The surface this nanobody covers is formed by a helix, neighboring strands and nearby loops of a hotdog fold thioesterase from Flavobacteriia. All structures and binding changes described here are computed by a model, not measured.

Target sequence: METLEITYTDVGDNFMTASMPVTSKVHQPDGVLNGGATVALAESLGGAASHVFVDTSKYLVRGVEIAANHLKSVRSGHVHAKAVLLHKGRTLQLWDIKVTDDEGNLISVVKLTNILLPKS

Starting nanobody, numbered sequentially along the chain: QVQLQESGGGLVQSGGSLRLSCAASRNISIFAFMGWYRQAPGNQRELVASIFGSGVKNYVDSVKGRFTISRDIAENTVYLQMNSLNPEDTAVYYCKGFTQRGFTISFYWGKGTQVTVSS

In silico complex, binder last:
Amino acid sequence: METLEITYTDVGDNFMTASMPVTSKVHQPDGVLNGGATVALAESLGGAASHVFVDTSKYLVRGVEIAANHLKSVRSGHVHAKAVLLHKGRTLQLWDIKVTDDEGNLISVVKLTNILLPKS
Amino acid sequence: QVQLQESGGGLVQSGGSLRLSCAASRNISIFAFMGWYRQAPGNQRELVASIFGSGVKNYVDSVKGRFTISRDIAENTVYLQMNSLNPEDTAVYYCKGFTQRGFTISFYWGKGTQVTVSS
């Protein structure tokens, strides 16, 4: 069982940011950040952002797809995620989520598609 | 289980001030995010002001310079100070927060408090 220490750090008109420490809790056996933990950070951020920007008293937000490309290994420090809303239609939202290391190097890119369903 | 309860709403004349309170049933330091939302008749709830667990504050443009979000950890309460109110600020105001434990995010809404600004 792993406990992630995700910290949400900023919110703007169409974006939200978070960070997560890279510790042994999120390492794979060779000592680098597990790609699954990075996806979990992105999904958590996208979920939080959707709840911040969607009227969840009237809509359910459901994930349709999450796709990730892992570009660089990280062993320590923090990773920083920025979710930017690329498209907000009546029924679909597309989030672009970039994850960087402490030096600003891109380590992963993630796209998250959510659907908005009216509450019955 | 966390409950949020708003208070401090009421009727005020244009140019007046109100302070809303959002009392939490548990220590508010557990919230990664707390925000004030408002809903005018016929509209969806919209974010007005927010404060992160880090202390970073954000405001929508229509309230910048007039509204201030703050928190008192000892009293488990988040406040919204509303100054220079105008009739367009009339709405039901809701407190919302979320907590995070691992991958799980839990969201909590208050019941709402009415703010009415007369001309």

Each trial modifies the parent sequence, meaning the best design so far, and only improvements are carried forward.

The first trial is S50R+G102A+F107W. In the binder, CDR2's Ser50 grazes target Val11, while in CDR3 Gly102 has no lasting contact and Phe107 rests on target His51. Predicted affinity falls sharply. The model cannot place the variant reliably, so no contact identifies the cause.

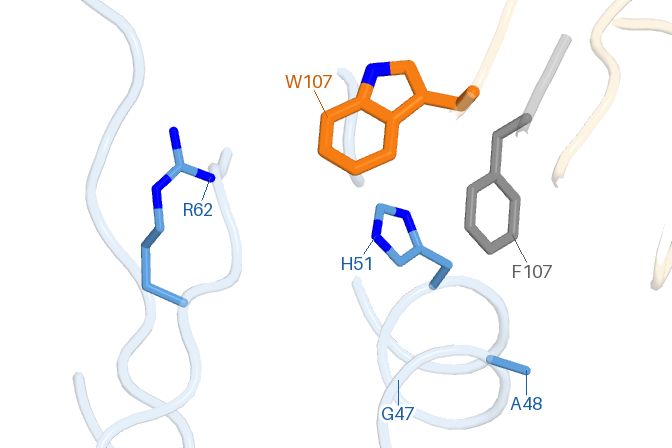
F107W near target Ala48 and His51, with the old side chain gray, the new one orange and target residues blue. Here and below, any dashes link polar atoms that lie close in one sampled model; the text follows the consensus of the predictions, so the two can differ.

F52D+G102A+F107M changes the same CDR3 positions plus CDR2's Phe52, which covers target Tyr8 through Val11 and Met16. This variant is much less likely to bind, by the model, and has no dependable pose. Placing a carboxylate near target Asp10 may be costly, though that change is not isolated.

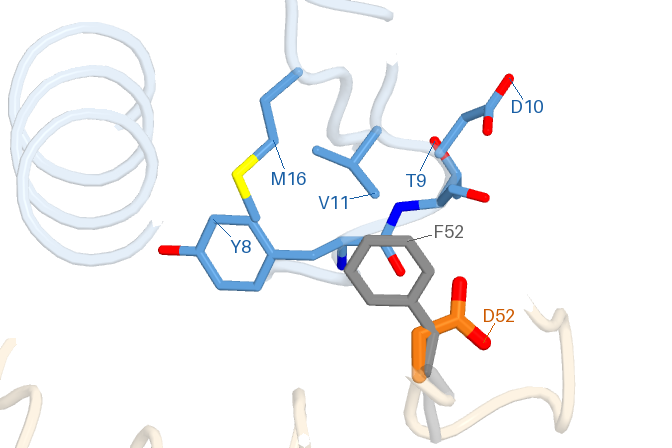
F52D, laid onto the parent's pose, beside target Tyr8, Asp10 and Met16.

F103M replaces a CDR3 ring lying against target Leu4 and Ala40. Predicted affinity holds steady. Methionine touches target Met1, Ala40 and Ser44, suggesting that a flexible hydrophobic chain can stand in for the ring.

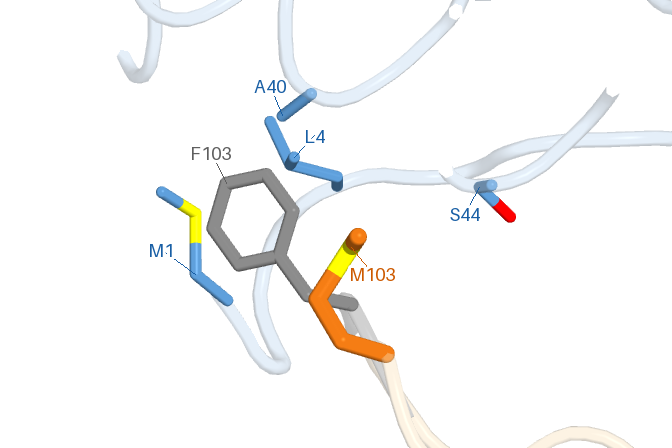
F103M among target Met1, Leu4, Ala40 and Ser44.

F52I exchanges the binder ring covering target Tyr8 through Val11 and Met16 for a branched aliphatic chain. The variant is predicted to bind far more tightly and becomes the parent sequence. Ile52 touches only target Thr9, Asp10 and Val11, but framework Tyr37 now packs against target Val52, and framework Arg45 hydrogen-bonds to target Ser57. A smaller hydrophobic residue may let the whole binder settle better.

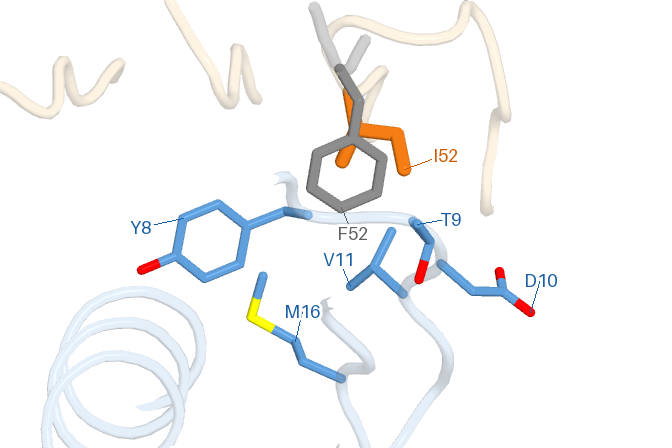
F52I beside target Tyr8 through Val11 and Met16.

S50R, now alone, lengthens the binder serine that brushes target Val11. It is predicted to be very harmful, and no reliable pose emerges. There is probably little room for a long, charged chain here, which could also account for the first trial.

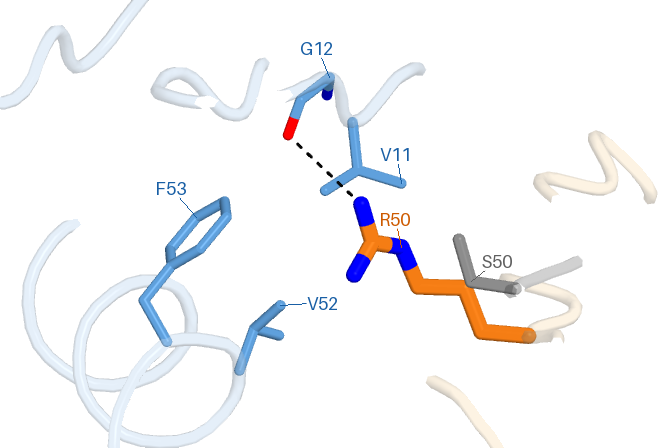
S50R near target Val11, Val52 and Phe53.

I105W enlarges a CDR3 residue sitting on Ser44 and Ala48 of the target helix. Predicted affinity falls. Tryptophan adds target Gly47, but binder Tyr37 loses its packing on target Val52, and binder Phe98 loses target Met16. The bulky indole may prop the surfaces apart.

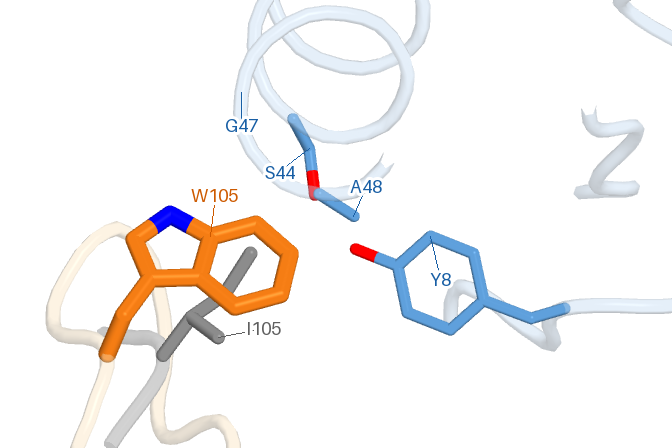
I105W against target Ser44, Gly47 and Ala48.

N58Y alters a CDR2 residue touching target Val11 and Gly12. The substitution is predicted to stabilize the complex and joins F52I in the parent sequence. Tyrosine also reaches target Asp13, although binder Ile52 loses target Asp10. A flat ring plausibly suits the backbone that glycine leaves exposed.

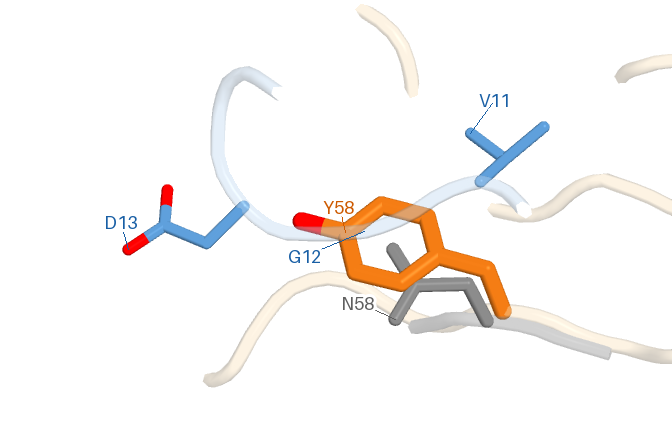
N58Y over target Val11, Gly12 and Asp13.

F107S removes the binder ring resting on target His51. The model finds it harmless. Serine only skims target His51 and Thr56, while binder Phe98 trades target Tyr8 for His51 and Val52, perhaps compensating for the missing ring.

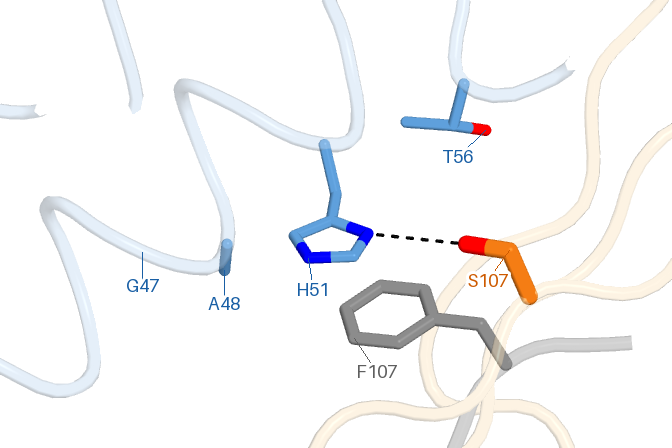
F107S near target His51 and Thr56.

Y58L puts an aliphatic chain where the binder's tyrosine spans target Val11, Gly12 and Asp13. This variant is predicted to bind more weakly. Leucine swaps target Asp13 for Phe53, and other binder residues gain contacts, so hydrophobic packing alone seems not to replace the ring.

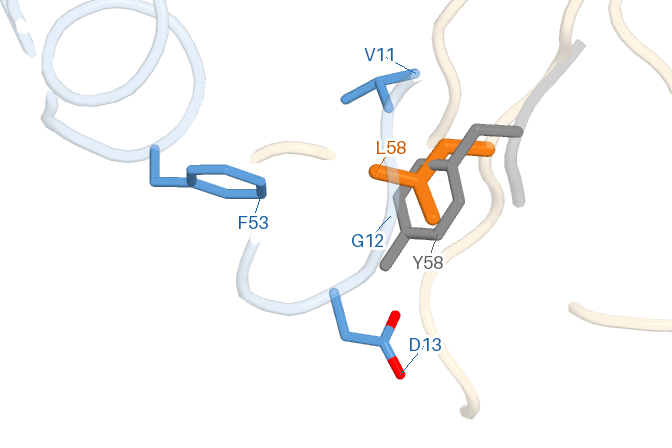
Y58L with target Val11, Gly12, Asp13 and Phe53.

K96Q neutralizes a CDR3 lysine that hydrogen-bonds to target Thr56 and the backbone of target His51. Predicted affinity hardly moves. Both bonds vanish, along with some framework contacts, but binder Phe103 gains target Met20 and a backbone hydrogen bond to target Ser44. These gains may offset the losses.

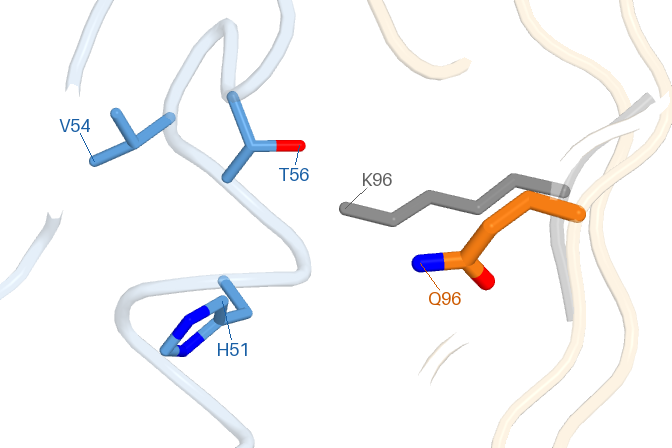
K96Q beside target His51 and Thr56.

F98Y+R101K+I105L falls within CDR3, where Phe98 contacts target Tyr8, Met16 and Ala48, Arg101 has no regular partner, and Ile105 touches target Ala48. The combination is predicted to destabilize the complex greatly. Binder Leu105 keeps its contact and Lys101 stays free, but Tyr98 now touches only target Val52. Its hydroxyl may fit poorly in the largely nonpolar site, though no variant tests this alone.

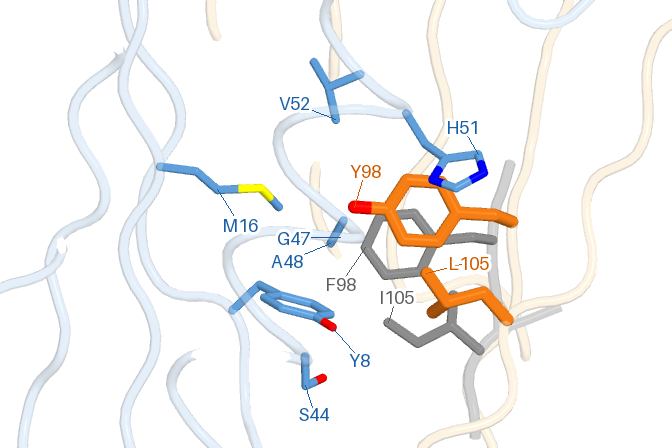
F98Y+I105L among target Tyr8, Met16, Ala48 and Val52.

Y58S shrinks the binder residue covering target Val11 through Asp13. Predicted affinity drops. Serine touches target Val11 and hydrogen-bonds to its backbone, but that bond apparently cannot repay the lost coverage.

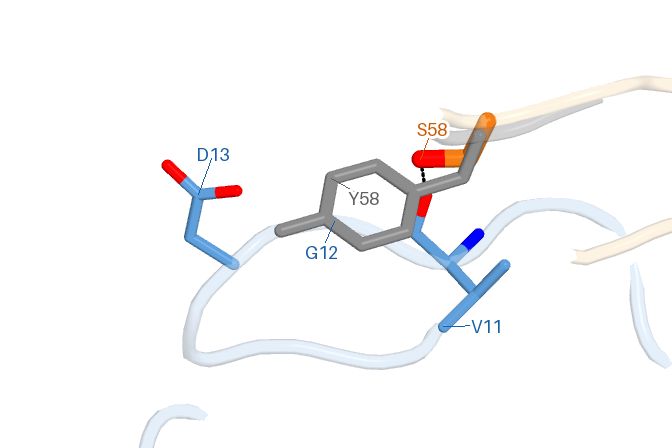
Y58S beside target Val11, Gly12 and Asp13.

Y58F+R101D+F103L removes the hydroxyl from that same tyrosine, reverses the charge of the binder's unengaged Arg101, and replaces its Phe103, which lies on target Ile6 and Ala40. Together they are predicted to be harmless. Phe58 keeps the tyrosine's packing, Asp101 stays free, and Leu103 meets target Leu4. The ring at position 58 therefore seems more important than its hydroxyl.

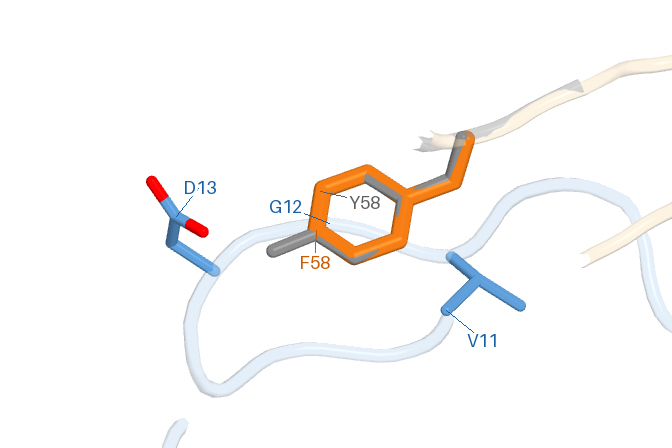
Y58F over target Val11, Gly12 and Asp13.

I105N makes the binder residue on target Ala48 polar. Modelled binding is about the same. Asparagine hydrogen-bonds to target Tyr8 and Ser44, and binder Phe103 gains contacts, while binder Gln100 loses its bond to Tyr8. The new bonds may merely repay that loss and the cost of taking an amide out of water.

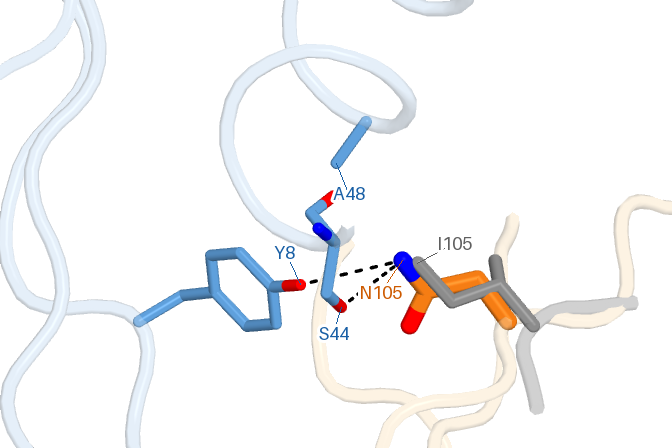
I105N with target Tyr8, Ser44 and Ala48.

A32V+I52K+Y58L changes CDR1's Ala32, which touches target Tyr8, and the CDR2 residues on target Thr9 and on Val11 through Asp13. By the model, binding becomes far less likely, with no trustworthy pose. Y58L is already unfavorable alone, and crowding at position 32 or charge at 52 could add to the penalty.

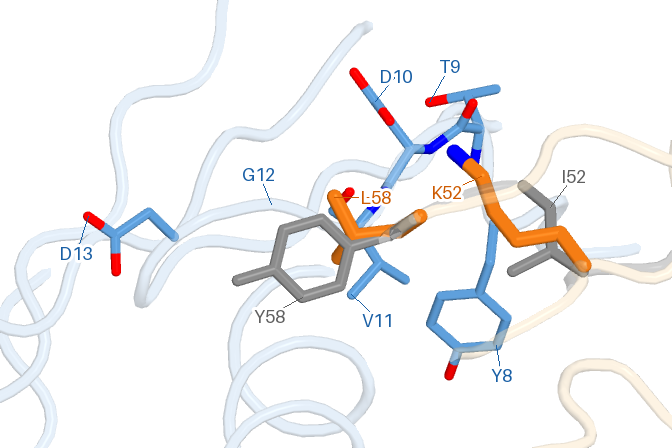
I52K+Y58L, laid onto the parent's pose, along target Tyr8 through Asp13.

In I52L+S54N+I105L, the binder's isoleucines start on target Thr9 and Ala48 respectively, while CDR2's Ser54 has no stable contact. Predicted affinity rises, and all three substitutions enter the parent sequence. Leu52 spans target Tyr8 through Val11, Asn54 hydrogen-bonds to the backbone of target Thr9, and Leu105 touches target Tyr8 and Ala48. Fuller engagement of the strand is a likely reason, but no single substitution can be credited.

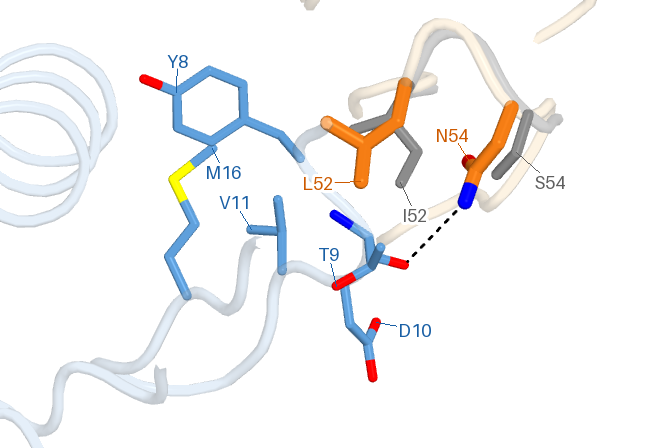
I52L+S54N along target Tyr8 through Val11.

F103L trims the binder ring contacting target Leu4, Ile6 and Ala40. Predicted affinity is essentially unchanged. Both Leu103 and binder Gln100 lose target Ile6, suggesting that this contact contributes little.

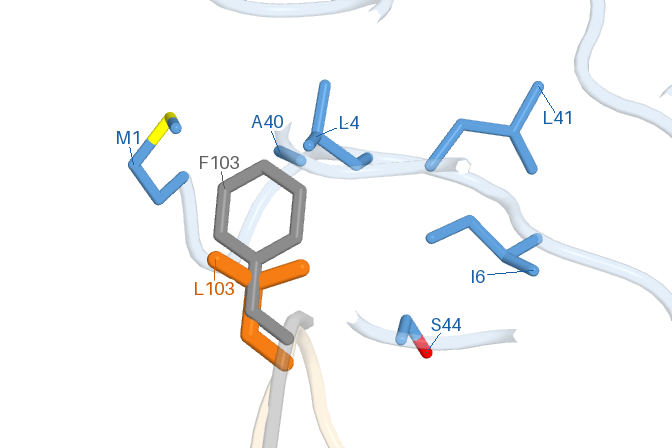
F103L near target Leu4, Ile6 and Ala40.

R101Y replaces a CDR3 arginine that now leans on target Glu2. The substitution is predicted to be neutral. Tyrosine finds no steady partner, so the arginine's contact appears dispensable despite the opposite charges.

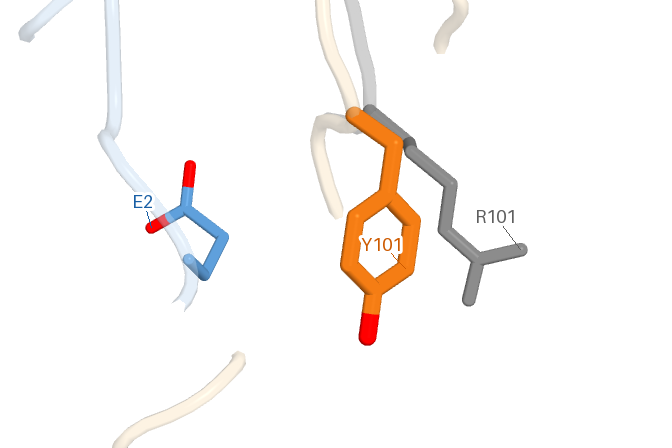
R101Y near target Glu2.

F103M+L105F+F107W alters binder Phe103 on target Leu4, Ile6 and Ala40, binder Leu105 on target Tyr8 and Ala48, and binder Phe107 on target His51. The variant is predicted to bind about as tightly as its parent. Met103 keeps only target Ala40, Phe105 lies on target Ser44 and Ala48, and Trp107 adds target Ala48 and a hydrogen bond to His51. Gains along the helix may balance packing lost elsewhere.

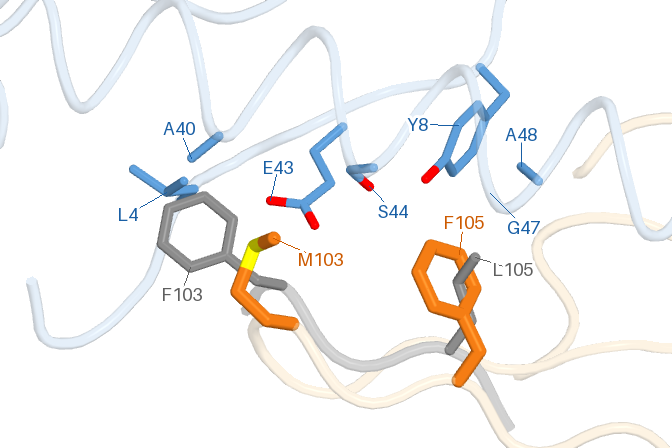
F103M+L105F among target Leu4, Tyr8, Ala40, Ser44 and Ala48.

The best design overall carries F52L+S54N+N58Y+I105L relative to the start. Its interface is confidently modelled, and it is predicted to bind far more tightly than the starting nanobody.

Final sequence: QVQLQESGGGLVQSGGSLRLSCAASRNISIFAFMGWYRQAPGNQRELVASILGNGVKYYVDSVKGRFTISRDIAENTVYLQMNSLNPEDTAVYYCKGFTQRGFTLSFYWGKGTQVTVSS

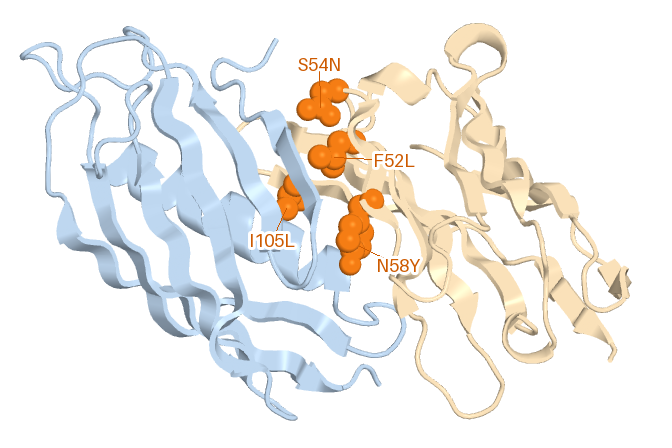
The final complex, with the target pale blue, the binder pale orange and side chains that differ from the start as orange spheres.

Against this target, the predictions favor a CDR2 fitted to target Tyr8 through Asp13. That means a branched aliphatic residue at binder position 52, an aromatic ring at 58, and possibly an asparagine at 54 to bond with the strand's backbone. They also support keeping binder Phe98 between strand and helix, though that evidence comes from a combined trial. Framework Tyr37 and Arg45 hold target Val52, Asp55 and Ser57 in the model, but are never varied.

The rest of the tested CDR3 is more permissive: position 103 accepts several hydrophobic residues, 105 accepts medium-sized ones, polar or not, and 96, 101 and 107 can lose contacts at little predicted cost. The predictions argue against arginine at 50, tryptophan at 105, and leucine or serine in place of the ring at 58, and more tentatively against charge at 52 or tyrosine at 98.